# A nanobody against the helical face of a bacterial UPF0102 protein

The surface covered on the bacterial UPF0102 protein FDZ69_08450 was mostly one helix, flanked by loops and strands. It ran from arginines at one end, past a glutamine and a tryptophan, to a hydrophobic patch at the other.

Target sequence: MTEARLSLGRLGEDLAVRHLEQRGFTILARNHRTPVGELDIVARDRSHLLFIEVKTRRSTAFGVPAEAVGARKQRQIVRAAQWYLASRRFPDLQPRFDVIAVIAGRGEPAVTHIANAFGL

Starting nanobody: QVQLQESGGGLVEAGGSLRLSCLGSGLISSLNGMGWFRQAPGKEREFVASIYWDDGSTNYADSVKGRFTISRDNAKNTVYLQMSSLKPEDTAVYYCAGMSYRLGWVWGQGTQVTVSS

Predicted starting complex, target first:
Amino acid sequence: MTEARLSLGRLGEDLAVRHLEQRGFTILARNHRTPVGELDIVARDRSHLLFIEVKTRRSTAFGVPAEAVGARKQRQIVRAAQWYLASRRFPDLQPRFDVIAVIAGRGEPAVTHIANAFGL
Amino acid sequence: QVQLQESGGGLVEAGGSLRLSCLGSGLISSLNGMGWFRQAPGKEREFVASIYWDDGSTNYADSVKGRFTISRDNAKNTVYLQMSSLKPEDTAVYYCAGMSYRLGWVWGQGTQVTVSS
Repeated sequence: MTEARLSLGRLGEDLAVRHLEQRGFTILARNHRTPVGELDIVARDRSHLLFIEVKTRRSTAFGVPAEAVGARKQRQIVRAAQWYLASRRFPDLQPRFDVIAVIAGRGEPAVTHIANAFGL
Repeated sequence: QVQLQESGGGLVEAGGSLRLSCLGSGLISSLNGMGWFRQAPGKEREFVASIYWDDGSTNYADSVKGRFTISRDNAKNTVYLQMSSLKPEDTAVYYCAGMSYRLGWVWGQGTQVTVSS
């Protein structure tokens, strides 16, 4: 992975965190590693525990939906969420899987937050 | 309700082998996989190995890769951990764990493995 791609990914995650914080979510973890994969952002509000996948690119590339998360990646994220909860309890929070898509082009970044992007 | 019962623990010399078994009973259909964790005295419980039902995929902690193998009996509600080239550092209580489709976890009582030098 090139340094430019790593920097773009960090920019996207930082923008996603800012987006979440501005809307009153509490960030619980970033880049949380598990034996079955990594969780980009774990956050909460008063009623939900959010597992958020961040997708970042510099432009709207032809033929590539910004928000799409394939079935294999969805399964990986659900499994990683299980692992996050192996030693943690959130009895009053409902798990939710969201996608935040970030397009970081020449102008102001575009941030799209898709709540309940996929389920269990 | 799911219940998990480990067996096969014991005392073994370094370099030896041991096979752990985990028998599941009750509402086993509520699980999407099973795995093994271990806890040495004074340490936190740590992941060892897992196996998922839907695609058969397995995962291992780096410390056991190449030495331990997790497997499932297709006809039974039983998961095995074959341990080879055992080291004193593998001494721990080994716990079977069930992974629920609803993100919950079910734990067995544990079985002691002691590896003497």

Every structure and binding outcome here came from prediction, with nothing measured. Residues are numbered sequentially along each chain, without an antibody scheme.

In the starting model, target Trp83 lay against the nanobody's framework residues Phe37 and Phe47. CDR2 faced target Arg75 and Arg79, while CDR3 crossed target Gln82 and reached toward Leu85. A script chose the mutations, and each candidate was built on and compared with the baseline, the best design up to then. Mutations were carried forward only when a candidate became the baseline.

## Target Trp83 and its flanks

The first candidate was Y52M+M99T. In CDR2, Tyr52 had rested against target Arg79 and hydrogen-bonded to Trp83, whose side chain also met Met99 of CDR3. The modelled interface deteriorated sharply, leaving no reliable pose. Both mutations probably loosened the enclosure around the tryptophan, though their shares could not be separated.

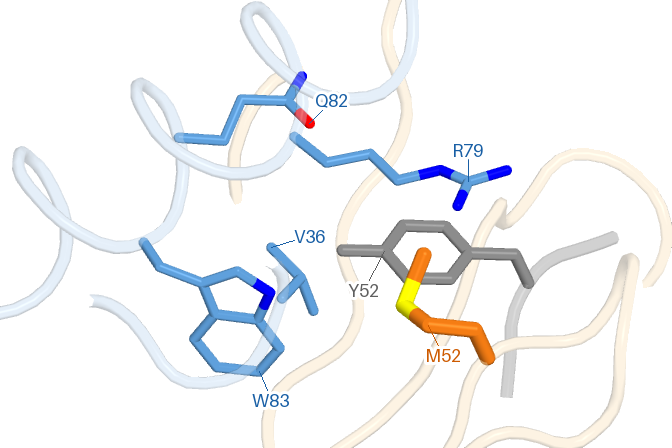
Y52M beside target Val36, Arg79, Gln82 and Trp83, with the old side chain gray, the new one orange and target residues blue. Only one of the repeated predictions is pictured each time, with dashes for its possible hydrogen bonds; the text counts only contacts that most of the models share.

M99K+L103T changed CDR3, where Met99 touched target Trp83 and Leu103 nestled among target Gln82, Leu85, Pro95 and Leu120. This was a far poorer predicted binder, and it could not be placed with confidence. A charge beside the indole and a shorter, more polar residue in the greasy patch may both have been costly.

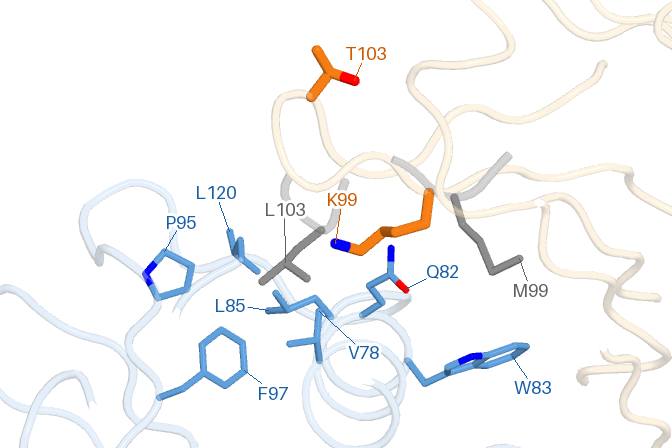
M99K+L103T laid onto the baseline pose, with target Val78, Gln82, Trp83, Leu85, Pro95, Phe97 and Leu120.

In CDR2, D55N+S57L replaced an aspartate salt-bridged to target Arg75 and Arg79, and a serine hydrogen-bonded to Arg79. Predicted binding was much weaker, with no dependable contacts to inspect. Asparagine has roughly the shape of aspartate without its charge, so reduced attraction to the arginines was a plausible cause.

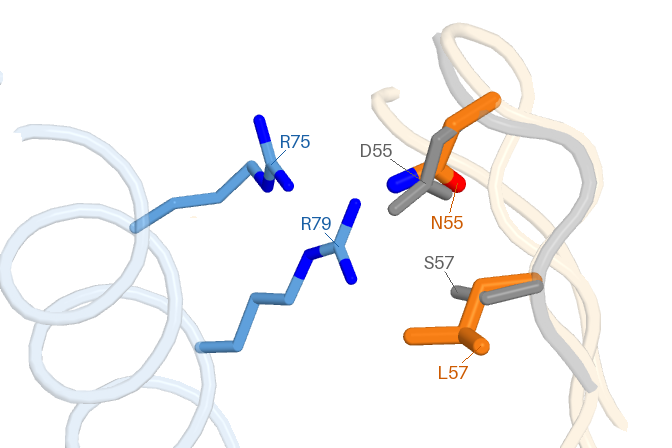
D55N+S57L superimposed on the baseline pose near target Arg75 and Arg79.

N59V+L103S altered both flanks. Asn59 of CDR2 had hydrogen-bonded to the backbone of target Pro35 and leaned on Val36, while the binder's Leu103 occupied the hydrophobic patch. The result was a large predicted loss, and the pose became uncertain. Valine has no side-chain hydrogen bond to offer and serine little nonpolar surface, so either could have been responsible.

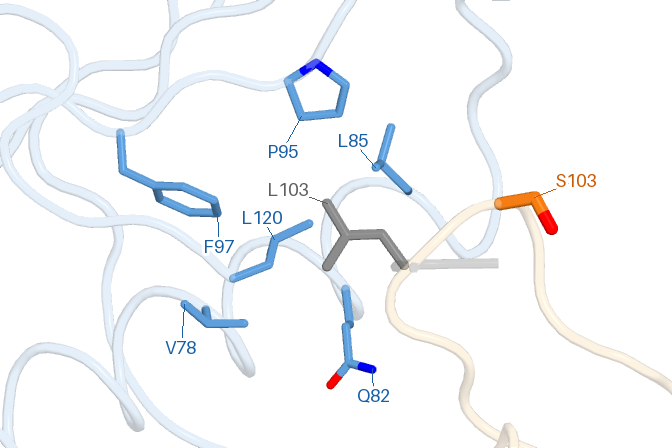
L103S laid onto the baseline pose among target Val78, Gln82, Leu85, Pro95, Phe97 and Leu120.

## CDR2 and CDR3 along the helix

S57V+G104R changed the CDR2 serine that bonded to target Arg79 and a CDR3 glycine with no persistent target contact. The modelled interface improved, and this candidate became the baseline. Val57 only grazed target Arg79, the backbone of Arg104 hydrogen-bonded to target Gln82, and Asn32 of CDR1 lost its own bond to that glutamine. Replacing a flexible glycine may have steadied CDR3, although neither mutation was tested alone. The serine's hydrogen bond appeared dispensable in this setting.

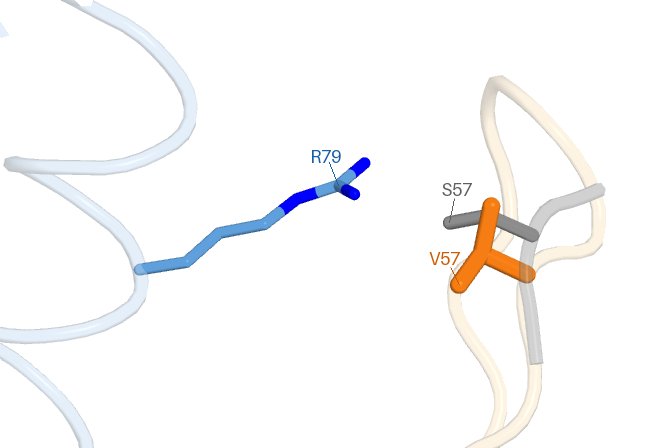
S57V next to target Arg79.

N59R+M99G removed the asparagine at the target's Pro35–Val36 loop and the methionine that, in this baseline, lay against target Gln82. Predicted binding was far weaker, and no convincing pose emerged. Arginine may have been too long for the backbone contact, while glycine could have left a gap and loosened CDR3.

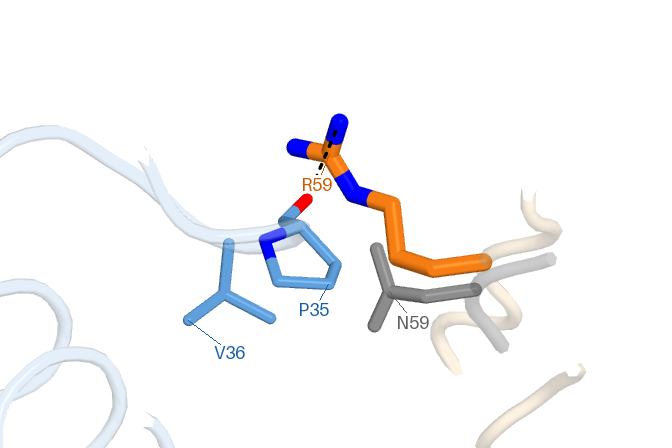
N59R beside target Pro35 and Val36.

Next came Y52G+S100A. The binder's Tyr52 now touched target Val36 as well as Arg79 and Trp83, and Ser100 of CDR3 bonded through its backbone to target Gln82. The candidate was a much poorer predicted binder, without a trustworthy placement. Alanine can in principle keep a backbone bond, which made the missing tyrosine ring the likelier cause.

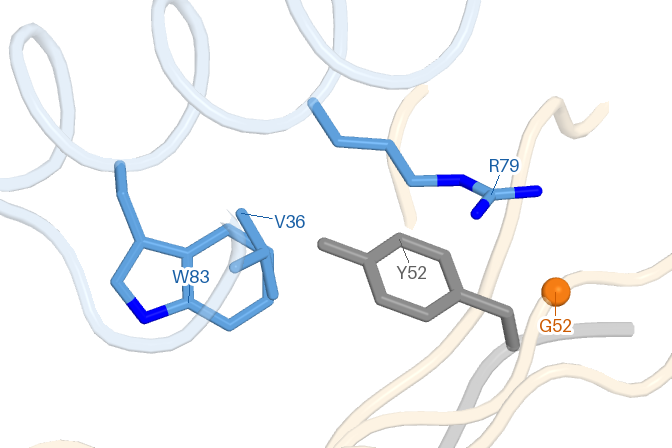
Y52G with target Val36, Arg79 and Trp83.

Y52Q+R102L exchanged the same tyrosine, along with a CDR3 arginine that only brushed target Leu120. A large predicted loss followed, and the new contacts could not be assigned. Glutamine can hydrogen-bond, but it presumably could not replace a flat ring against target Val36 and Arg79.

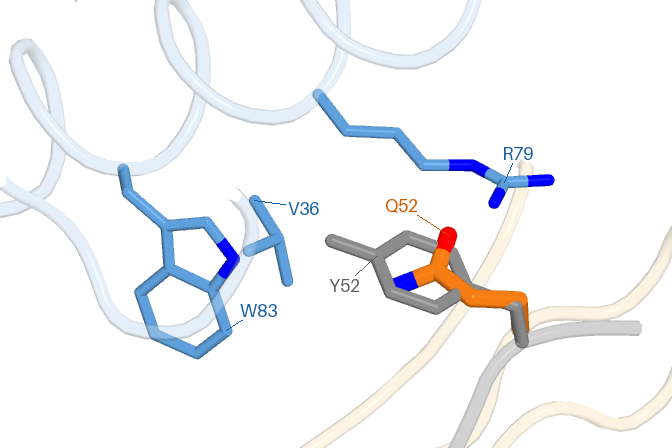
Y52Q near target Val36, Arg79 and Trp83.

N59S+W105F shortened the asparagine facing the target's Pro35–Val36 loop and reduced a large CDR3 ring. Trp105 had hydrogen-bonded to the backbone of target Gln82 and covered Gln82, Trp83 and Ala86. The modelled interface deteriorated greatly. Ser59 merely skimmed target Pro35, Val36 and Trp83, while Phe105 retained only its packing against target Gln82 and Ala86. The binder's Asn32 and Tyr52 gained hydrogen bonds to Gln82, and Tyr52 lost contact with Val36. Those new bonds apparently did not repay the lost packing and the lost bonds to the target backbone.

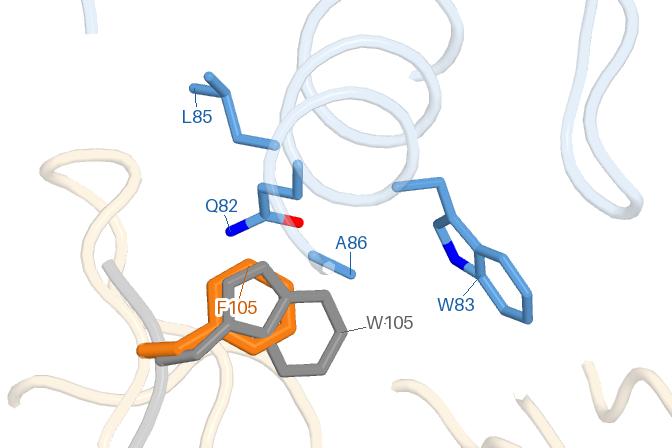
W105F against target Gln82, Trp83, Leu85 and Ala86.

D55N+N59V combined CDR2 mutations at the salt bridges to target Arg75 and Arg79 and at the hydrogen bond to target Pro35. Predicted binding was much weaker, with no well-defined pose. Removing the charge and the hydrogen-bond donor together probably left CDR2 poorly anchored.

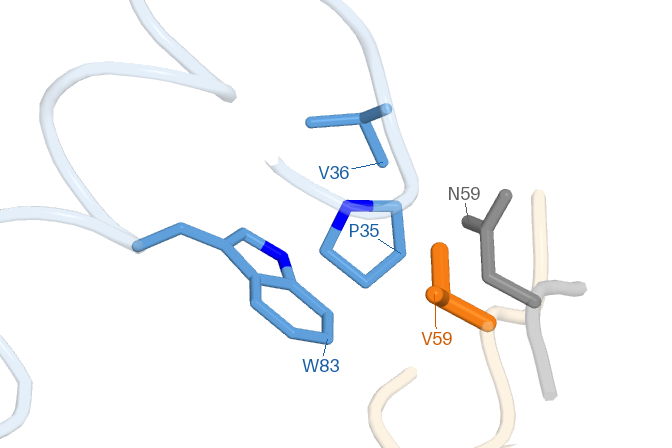
N59V with target Pro35, Val36 and Trp83.

## The hydrophobic patch and the arginines

S50W+L103W enlarged Ser50 of CDR2, which touched target Trp83, and Leu103, whose patch by now included target Phe97. This was a poorer predicted binder. Trp50 still met target Trp83, and Trp103 kept the leucine's partners while adding target Ala81. Elsewhere in the binder, Asn32 regained its bond to target Gln82, but Trp105 no longer lay against that residue. The extra bulk may have disturbed neighbouring packing even as it reached more of the target.

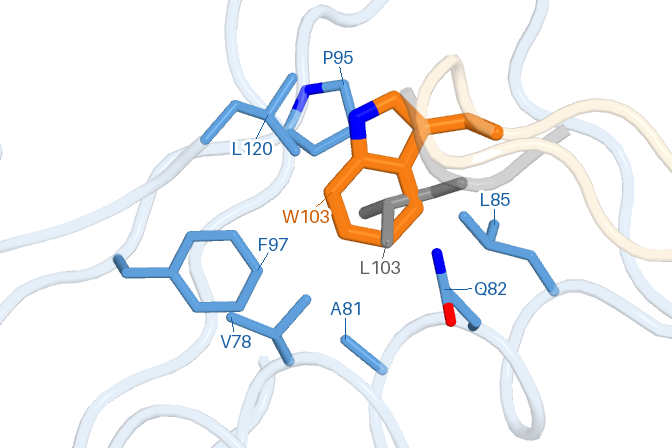
L103W among target Val78, Ala81, Gln82, Leu85, Pro95, Phe97 and Leu120.

Y52K+D54M replaced the CDR2 tyrosine lying along target Arg79 and an aspartate salt-bridged to it. The predicted loss was large, and the nanobody's position was left unresolved. Adding a positive charge while removing a negative one probably suited this basic surface badly.

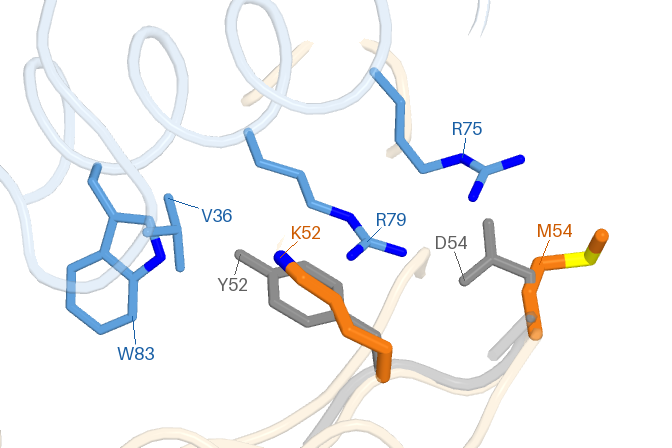
Y52K+D54M laid onto the baseline pose, with target Val36, Arg75, Arg79 and Trp83.

In Y52H+D55A, a smaller ring took the tyrosine's place by target Val36, Arg79 and Trp83, and alanine replaced the carboxylate bridging Arg75 and Arg79. The modelled interface deteriorated severely, giving no credible pose. Histidine may have lacked the reach of tyrosine, though losing the acid could also have accounted for the result.

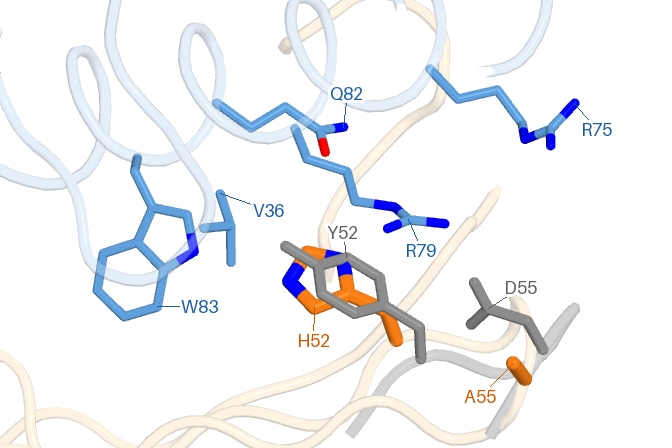
Y52H+D55A near target Val36, Arg75, Arg79, Gln82 and Trp83.

D54N+L103P changed the CDR2 acid paired with target Arg79 and the CDR3 leucine in the hydrophobic patch. It proved a far poorer predicted binder, with contacts too uncertain to read. Asparagine cannot form a salt bridge, and proline could have both reduced the packing and bent the loop.

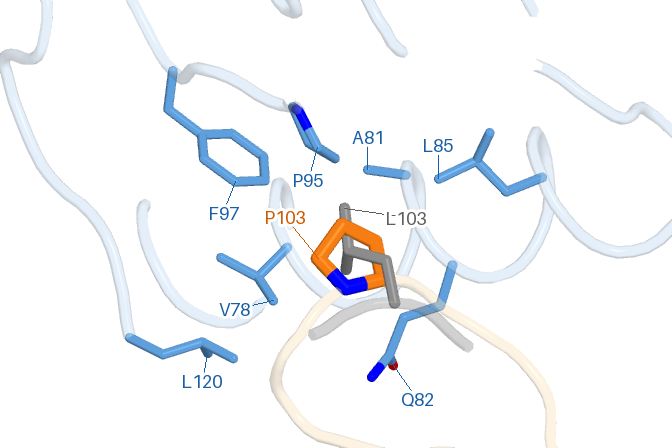
L103P with target Val78, Ala81, Gln82, Leu85, Pro95, Phe97 and Leu120.

Y52R+D55S returned to the tyrosine bonded to target Trp83 and the aspartate shared by target Arg75 and Arg79. Predicted binding was far weaker, and no pose could be trusted. An arginine facing arginines, with less negative charge nearby, was likely to be repelled.

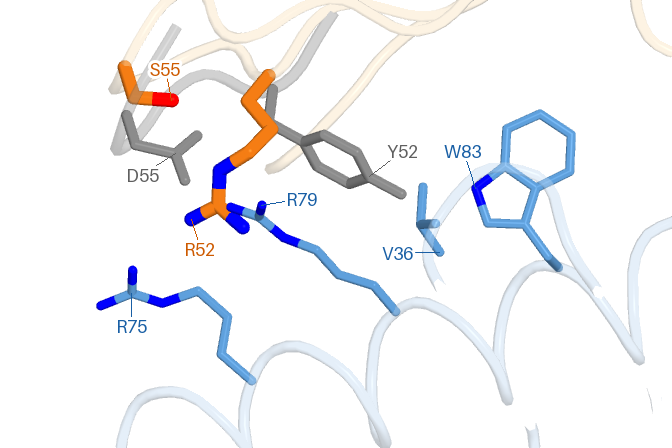
Y52R+D55S superimposed on the baseline pose, with target Val36, Arg75, Arg79 and Trp83.

## CDR1 and the rim

N32D+T58K altered Asn32 of CDR1, which only lightly touched target Gln82, and Thr58 of CDR2, which had no lasting contact. It brought a predicted gain and became the baseline. Neither new side chain engaged the target consistently, but the binder's Arg102 acquired a hydrogen bond to target Gln94. An indirect adjustment of the loops was possible, though the contacts did not show how.

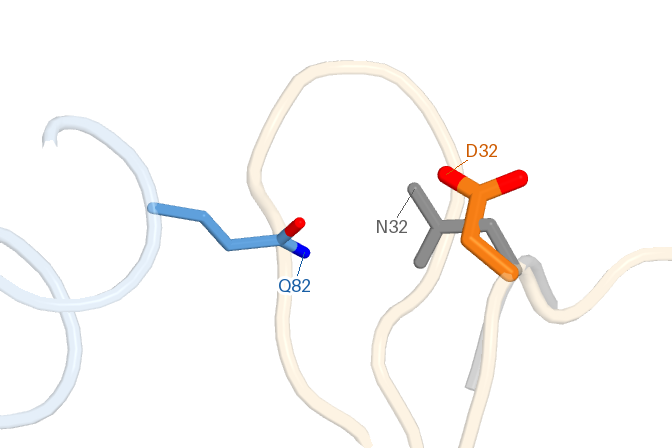
N32D beside target Gln82.

M34V+Y101R changed Met34 of CDR1 and Tyr101 of CDR3, neither in regular contact with the target. The candidate was a better predicted binder and became the baseline. Val34 and Arg101 made no stable target contact either, so the contacts left this gain unexplained.

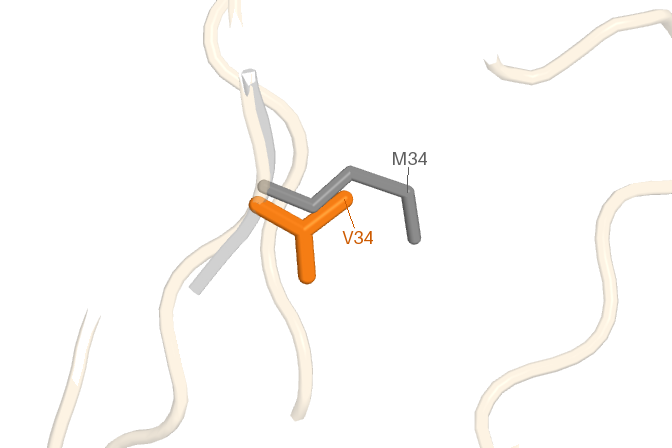
M34V, with no target residue close enough to be drawn.

## The interface as a whole

The best design carried N32D+M34V+S57V+T58K+Y101R+G104R. It was a far better predicted binder than the start, and its interface was modelled with moderate confidence.

Final nanobody: QVQLQESGGGLVEAGGSLRLSCLGSGLISSLDGVGWFRQAPGKEREFVASIYWDDGVKNYADSVKGRFTISRDNAKNTVYLQMSSLKPEDTAVYYCAGMSRRLRWVWGQGTQVTVSS

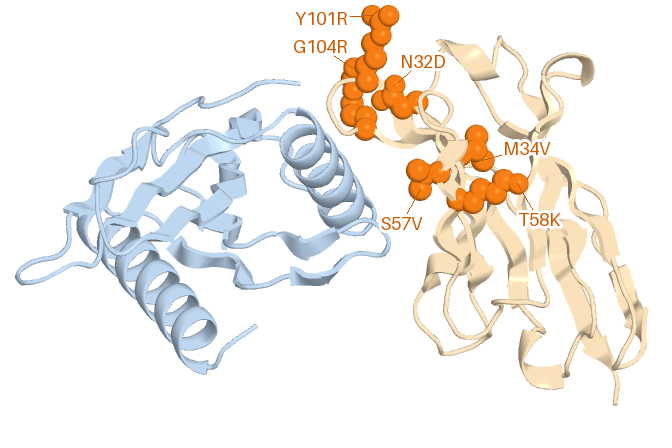
The final complex, with the target pale blue, the binder pale orange and side chains that differ from the start as orange spheres.

The predictions favored keeping the central contacts and varying the rim. Since all mutations came in pairs, the preferences at single positions remain inferences. At the basic end, the favored binder had acids at positions 54 and 55, both paired with target Arg79 and the latter also with Arg75. In the middle, it surrounded target Trp83 with Phe37, Phe47, a small Ser50, Tyr52 and Trp105, the last two supplying both a ring and a hydrogen bond. Target Gln82 was held by the binder's Met99 and Trp105 and by the backbone at positions 100 and 104, while the hydrophobic patch was best served by a medium-sized aliphatic residue, Leu103. Every candidate that replaced the binder's Asn59 also fared much worse, although that residue was not among the final model's steady contacts.

The changes to avoid, by these predictions, were neutralizing the CDR2 acids, placing positive charge opposite the target's arginines, replacing Tyr52, Met99 or Trp105, making position 103 polar or proline, and enlarging positions 50 and 103 together.